A glutamate on a helix of the target, an Xcc1710-like domain-containing protein from Betaproteobacteria, sits where the starting binder's arginines meet its aromatic and aliphatic side chains.

Target sequence: MQLHADRSDVQMVTGYGPSWIAINKQEHRNNLLLGSSGFLRPWNCSRFEDLTAAHFAELAELNAEVIIFGSGKSIRFVHPSWLQPLMQKRIGLETMDTHAACRTYNVLAGEGRNVIAALLLE

Starting minibinder, 80 residues: DEELLERLKELLKDYEVRDAFQFGEYIYFAAFIEDDPEEKMKRIYEKLKEELGDDWRIRIKYNEKNYFFQIIARKLEEEQ

Predicted complex (target, then binder):
């Protein structure tokens, strides 16, 4: 039997809708970087079309085991060459629509993995 | 394994599960449970254990501040 009280400092996605994501019941309407280590901050990007290789190089500096990229309302892939800084540090990247990314982040963070979700709300 | 996910959703229908999905070796559910969380968690665990057997590890986690409830079931791999 494995029943565990969740610690209040772990950032979990508690809800989502068409234009918002709730982290620990607080709604956000901006793109987000969310880490199982406990950080949450705006992701400095506007739309998928505005992403650059630099955005993904910056993700590599966050020192995660895996990045879950929520690419918006549908799955969209960036250029594979943009992932080279992640590959060099052996950081995995999984791409999916943003709501799927929220659920996947919760699974991995709930299992104690070092995971970052990079989430586009569009 | 979509048939298993649907059976588990039916098994947990009384708990207003809002998310249910599979990811690799995991099955995941989420809900908010405000009334009698300890009793309801025990009942959910018992139902899942009976249905899934010893081939799965079941964790149930809740956040006491917001009553957010997560069920994480992992298919166990054989040890060598």
């Amino acid at each position: 039997m494995q029943l565990h009280a969740d610690r209040s400092d772990v950032q979990m996605v508690t809800g989502y809708g068409p234009s918002w994501i709730a982290i620990n019941k607080q709604e956000h309407r901006n793109n987000l970087l969310l880490g199982s280590s406990g950080f949450l901050r705006p992701w400095n990007c506007s739309r998928f079309e505005d992403l650059t290789a630099a955005h993904f190089a910056e993700l590599a500096e966050l020192n995660a085991e895996v990045i879950i990229f929520g690419s918006g309302k549908s799955i969209r892939f960036v250029h594979p060459s943009w992932l080279q800084p992640l590959m060099q540090k052996r950081i995995g990247l999984e791409t999916m629509d943003t709501h799927a990314a929220c659920r996947t982040y919760n699974v991995l963070a709930g299992e104690g993995r070092n995971v970052i979700a990079a989430l586009l709300l569009e | 394994d979509e048939e298993l996910l649907e059976r588990l959703k039916e098994l947990l229908k009384d708990y207003e599960v809002r998310d249910a999905f599979q990811f690799g070796e995991y099955i995941y559910f989420a809900a908010f449970i405000e009334d009698d969380p300890e009793e309801k968690m025990k009942r959910i665990y018992e139902k899942l254990k009976e249905e899934l057997g010893d081939d799965w590890r079941i964790r149930i986690k809740y956040n006491e501040k917001n009553y957010f409830f997560q069920i994480i079931a992992r298919k166990l791999e054989e040890e060598q």

Every structure and binding outcome here is a computer prediction, not a measurement.

That glutamate, E111, forms salt bridges with binder R57 and R59. Beside them, binder F21, F23, Y26 and Y28 cover the target's helical stretch from R103 to E111, while binder F32, F68 and Q70 lie over target M12, T14 and K25. Mutations always refer to the binder, and each design is compared with the current lead, initially the starting sequence.

## Design 1: strands 1 and 3

Q: Is complex formation favoured or disfavoured by D19L+R57N?

A: Strongly disfavoured, in the prediction. Binder D19 hydrogen-bonds to target Y16, and binder R57 pairs with target E111. Leucine's side chain cannot hydrogen-bond and asparagine has no charge, so either loss could matter. The variant has no reliable pose to inspect.

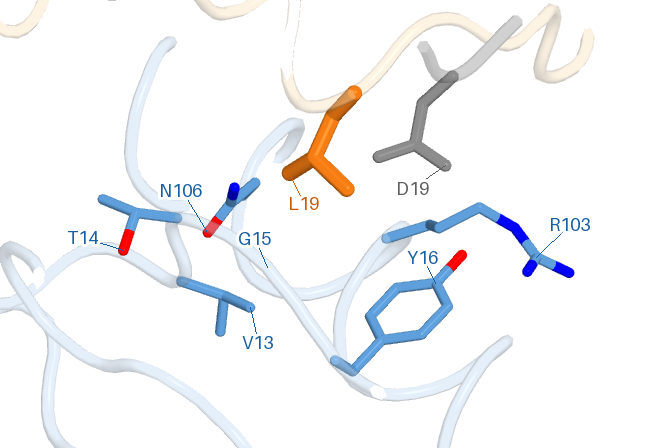
D19L near target Y16 and R103, with the old side chain gray, the new one orange and target residues blue. The close-ups each come from a single predicted structure, whose polar contacts are dashed; only those that persist from model to model count as bonds in the text.

## Design 2: introducing charges

Q: Is the N66E+I72K variant a stronger binder?

A: No, it is predicted to be much weaker, and its placement is uncertain. In the current lead, loop residue N66 contacts target K25, while strand 4's I72 rests against target G110 and E111. The new charges look complementary, but burying them may cost more than pairing repays.

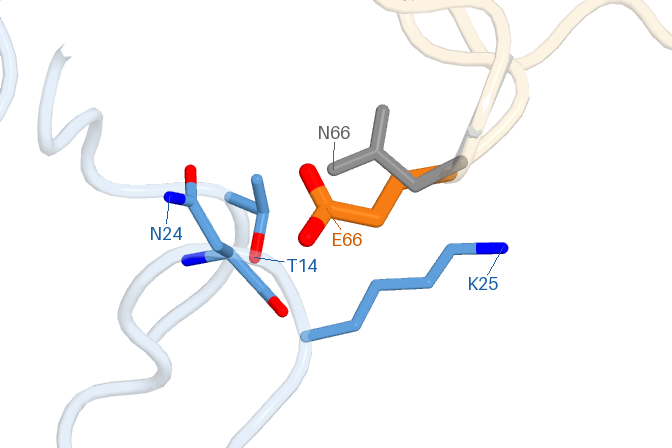
N66E overlaid on the earlier pose, beside target N24 and K25.

## Design 3: along strand 3

Q: Verdict on R57K+I60L+N63K?

A: Predicted to be highly detrimental, with no convincing pose. Lysine keeps the charge at binder position 57 but may reach target E111 less well. Binder I60 and N63 only graze the target, so the cause is unclear.

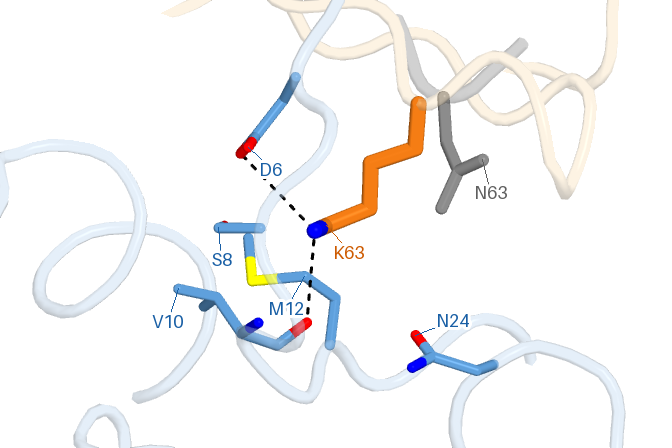
N63K near target D6, S8 and N24.

## Design 4: charge, size and branching

Q: Is R18E+F23W+I60L predicted to strengthen or weaken binding?

A: Predicted to strengthen it, and this becomes the current lead. On binder strand 1, E18 gives up arginine's hydrogen bond to the target's T14 backbone, while W23 keeps phenylalanine's contacts with target T104 and L108 using a larger ring. Binder L60 gains a backbone-to-backbone hydrogen bond with target H4. Broader packing and backbone pairing may both help, though neither is tested alone.

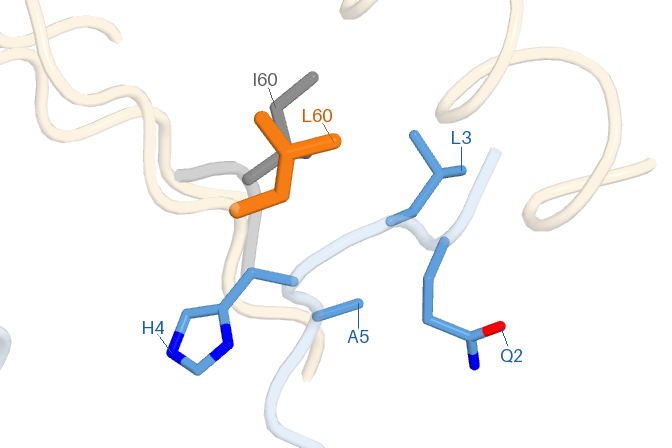
I60L beside target L3, H4 and A5.

## Design 5: glutamine substitutions

Q: Thinking about F21Q+M41Q for the binder. Worth it?

A: Probably not; binding is predicted to fall sharply, leaving no dependable pose. Binder F21, on strand 1, lies against target R103 and V107, whereas M41, on helix 2, just brushes target L3. Trading the ring for a polar amide is the likelier problem.

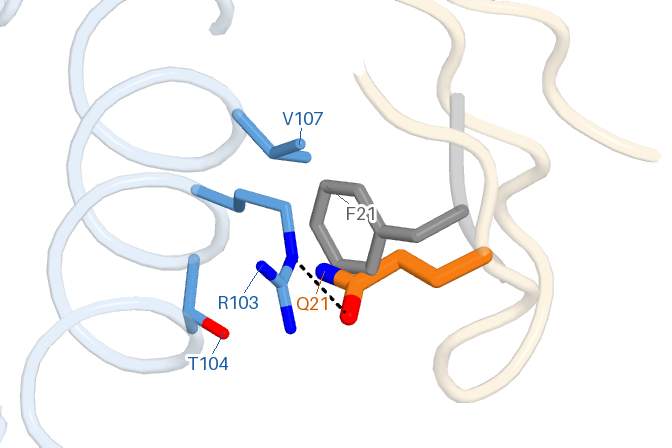
F21Q near target R103, T104 and V107.

## Design 6: positions 59 and 62

Q: Does R59N+Y62E favour or disfavour the complex?

A: It heavily disfavours the modelled complex, whose arrangement becomes uncertain. Binder R59 touches target H4 and pairs with E111, a salt bridge that asparagine cannot make. Binder Y62 bonds to target D6 through its backbone, and a glutamate there might repel that aspartate.

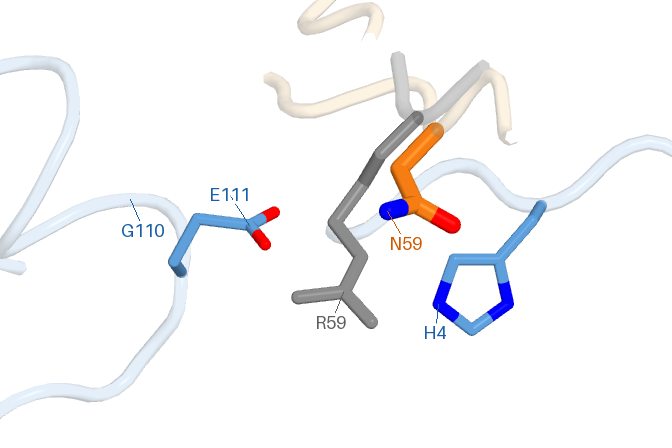
R59N overlaid on the earlier pose, near target H4 and E111.

## Design 7: sheet and loop

Q: Does R57T+N66G+I72M make a stronger binder?

A: No, a far weaker one is expected, and no clear pose emerges. Threonine removes a charge facing target E111, glycine may loosen the loop beside target K25, and flexible methionine replaces isoleucine against target V107, G110 and E111. Any of these could contribute.

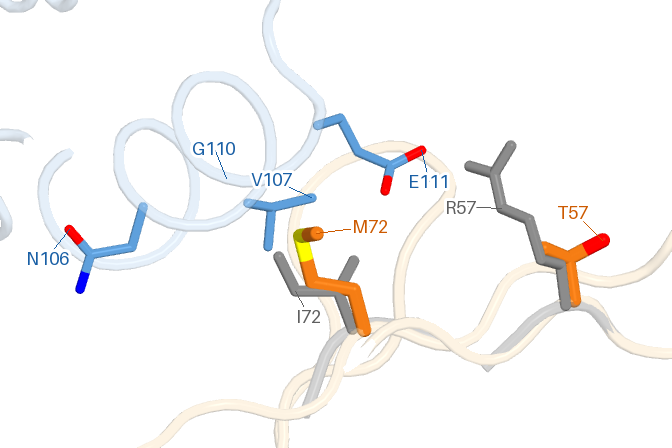
R57T+I72M overlaid on the earlier pose, near target V107, G110 and E111.

## Design 8: smaller side chains

Q: What is the verdict on F21L+Q70N?

A: Very detrimental to predicted binding, with no trustworthy placement. Leucine stays hydrophobic but lacks the flat ring that covers target R103 and V107. On strand 4, asparagine shortens the side chain facing target M12. Shape may matter even when polarity is preserved.

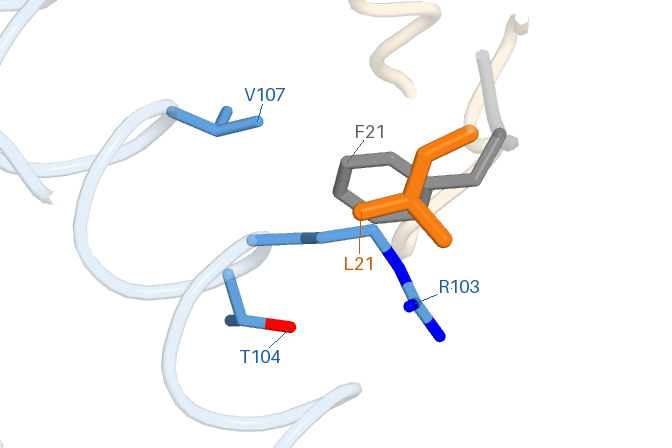
F21L overlaid on the earlier pose, beside target R103 and V107.

## Design 9: helix 2 and strand 3

Q: Should K42E+R59K strengthen or weaken binding?

A: It is predicted to strengthen it, and both mutations join the current lead. Binder E42 lets go of target L3, and binder K59 leaves target H4 but retains the E111 salt bridge. Elsewhere, binder F21 gains contact with target T104, and binder W23 with target E94. The mutated positions mostly lose contacts, so the benefit may come from the sheet settling differently.

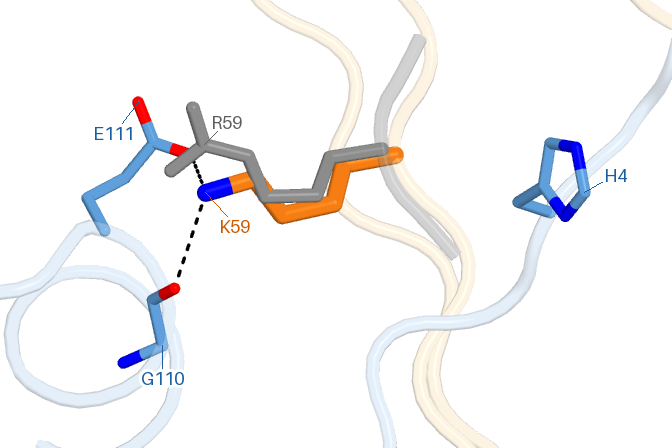
R59K near target H4, G110 and E111.

## Design 10: serine and aspartate

Q: Is W23S+F32D worth making?

A: Probably not; a steep drop in binding is predicted. Binder W23 spans target E94, T104 and L108, and binder F32, on strand 2, covers target T14 and K25. Small polar groups would presumably leave both patches uncovered, though the pose is too uncertain to confirm it.

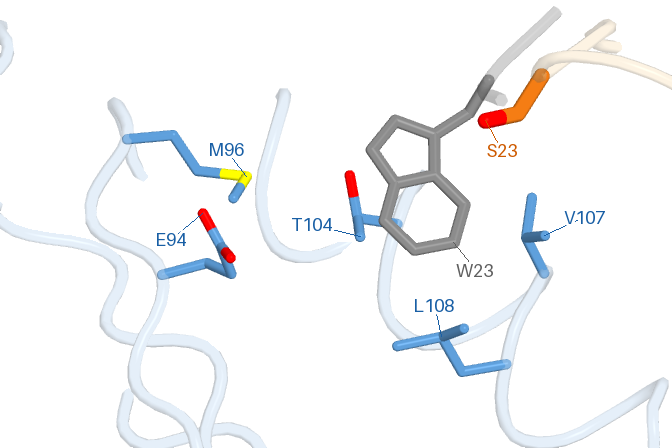
W23S near target E94, T104 and L108.

## Design 11: lysine and serine

Q: Is association with the target favoured by W23K+F32S?

A: No, it is computed to be strongly disfavoured, again without a settled pose. Lysine could in principle pair with target E94, but that apparently cannot make up for removing both aromatic rings.

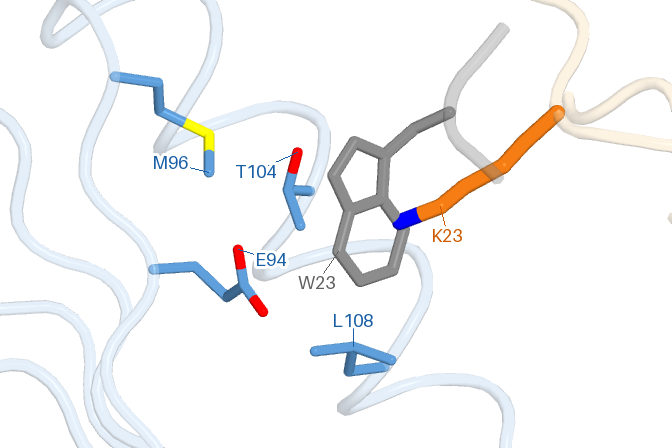
W23K near target E94, M96 and L108.

## Design 12: positions 32 and 70

Q: Is the F32Y+Q70F variant a tighter binder?

A: No, its predicted binding is much weaker. Tyrosine adds a hydroxyl near target T14 and K25, and phenylalanine replaces the flexible amide beside target M12. Crowding is plausible, but without a credible pose the contacts cannot explain the result.

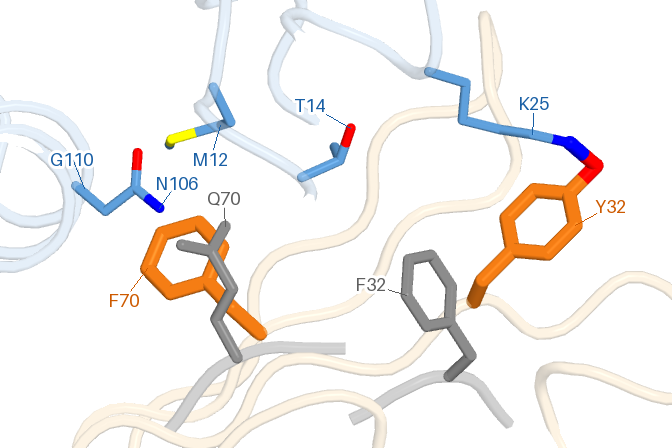
F32Y+Q70F near target M12, T14 and K25.

## Design 13: a loop and strand 2

Q: Verdict on G24R+Y28W?

A: Predicted to be beneficial, so the current lead takes both. Binder G24 has no lasting target contact, whereas R24 forms a salt bridge with target E94. Binder W28 loses tyrosine's hydrogen bond to target N106, but still covers N106 and V107 and extends to R103. The charge pair, the wider ring or both could account for the gain.

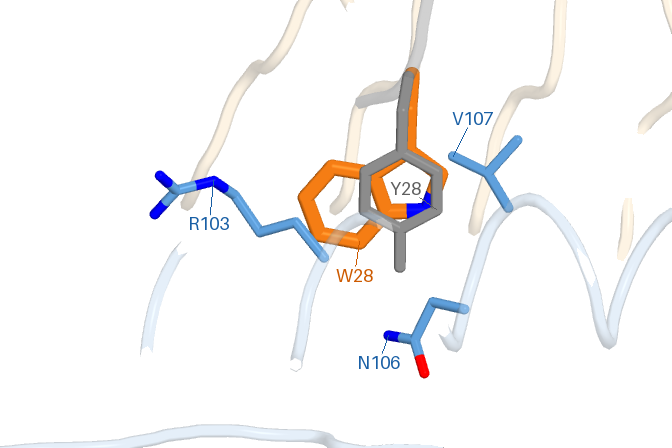
Y28W beside target R103, N106 and V107.

## Design 14: strands 2 and 3

Q: Is Y26N+K61H expected to strengthen or weaken binding?

A: Expected to weaken it greatly. Binder N26 still touches target V107 but loses tyrosine's contact with E111. Binder H61 hydrogen-bonds to target D6 and the G110 backbone, but gives up lysine's salt bridge to D6. These bonds seem not to repay the lost packing and charge pairing.

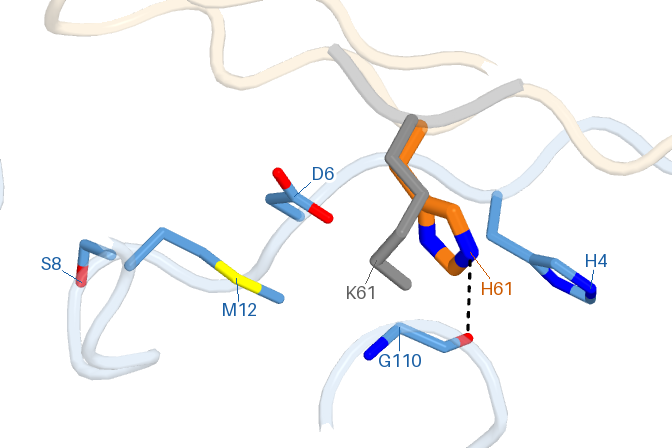
K61H near target H4, D6 and G110.

## Design 15: positions 24 and 62

Q: How about R24K+Y62H? Worth it?

A: Not for binding; little change is expected, and the current lead stays. Binder K24 preserves the salt bridge to target E94, suggesting that either positive residue serves. Binder H62 gains a backbone hydrogen bond with target D6, perhaps offset by binder K61 losing its salt bridge there.

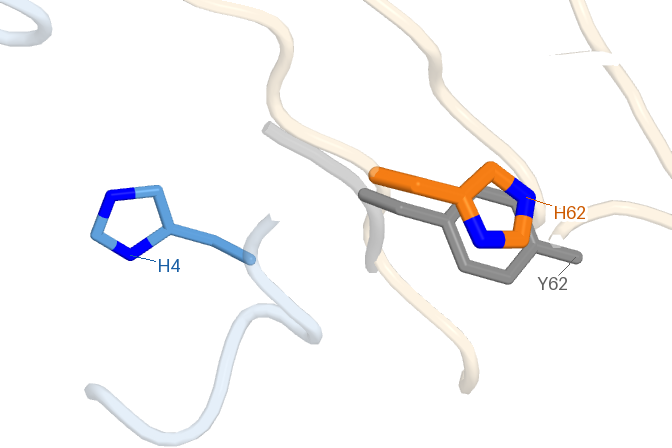
Y62H with target H4.

## Design 16: strand 1 and helix 2

Q: Is complex formation favoured or disfavoured by W23D+E42F?

A: Greatly disfavoured in the prediction, which yields no firm pose. Aspartate removes the ring over target T104 and L108 and brings negative charge toward E94. Binder E42 has no stable target contact to lose, making position 23 the likelier cause.

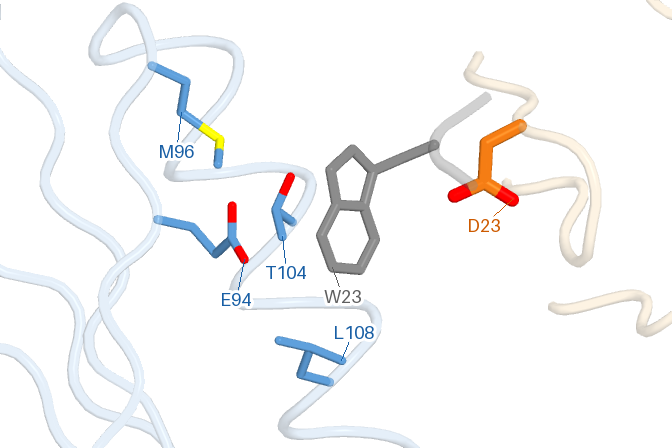
W23D near target E94, T104 and L108.

## Design 17: strands 1 and 4

Q: Does the A20E+Q70L variant bind more strongly?

A: No, far more weakly by prediction. Binder E20, like alanine, only skims target R103, and binder L70 keeps target M12 while adding N106. Elsewhere, binder K59 loses its hydrogen bond to the target's G110 backbone, and binder I72 leaves target E111. Other bonds form, however, so the contacts do not explain so large a fall.

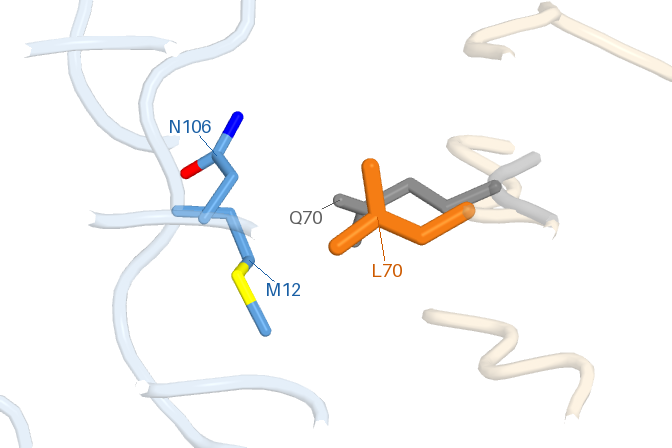
Q70L beside target M12 and N106.

## Design 18: a loop and strand 4

Q: What is the verdict on N66V+Q70N?

A: Detrimental to computed binding. Binder V66 keeps contact with target K25 and adds N24, while binder N70 stays on target M12 and hydrogen-bonds to the N106 backbone. Binder K59 again loses its bond to target G110, so local gains may come at a neighbour's expense.

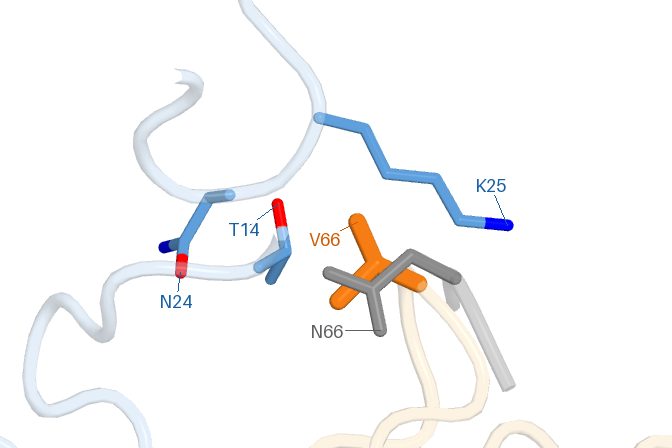
N66V beside target N24 and K25.

## Design 19: strands 3 and 4

Q: Is K59H+F68T predicted to strengthen or weaken binding?

A: Predicted to weaken it severely, leaving the pose unresolved. Histidine, shorter and mostly neutral, is unlikely to reproduce lysine's bonds to target G110 and E111. Threonine offers much less surface than phenylalanine to target M12, V13 and T14.

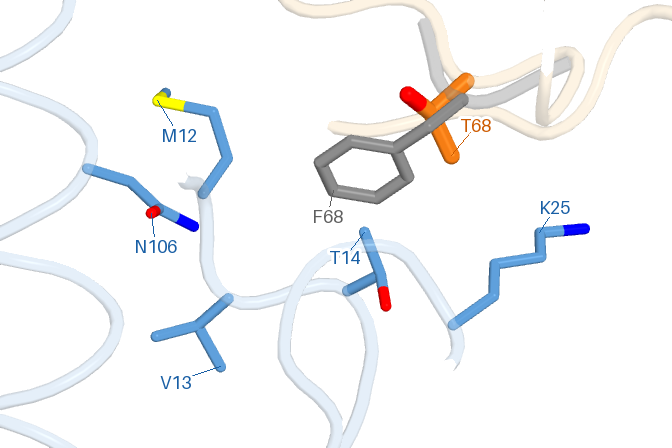
F68T near target M12, V13 and T14.

## What this target wants

The best design overall is design 13, which carries R18E+F23W+G24R+Y28W+K42E+R59K+I60L. Its interface is confidently modelled, and it is predicted to bind far better than the start.

Final sequence: DEELLERLKELLKDYEVEDAFQWREYIWFAAFIEDDPEEKMERIYEKLKEELGDDWRIKLKYNEKNYFFQIIARKLEEEQ

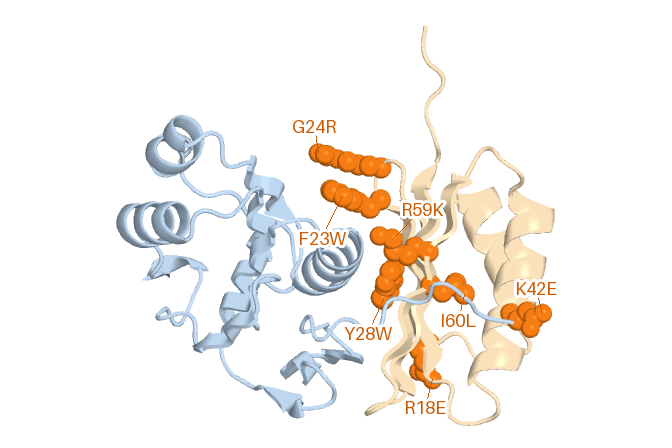
The final complex, with the target pale blue, the binder pale orange and side chains that differ from the start as orange spheres.

The predictions favour a sheet that lays aromatic side chains across the target's helical face: binder F21, W23, Y26 and W28, with aliphatic I72 alongside. Binder F68 and Q70 cover the patch around target M12, and binder F32 meets target K25.

Around this packing, they favour matched polar partners: binder R57 and K59 for target E111, binder K61 for target D6, arginine or lysine at position 24 for target E94, and binder D19 for target Y16.

Because mutations come in groups, each position's preference is an inference. Still, the predictions argue against replacing interface rings with smaller or polar side chains, removing positive charge near target E111, or disturbing binder N66 and Q70, even where a substitution adds contacts.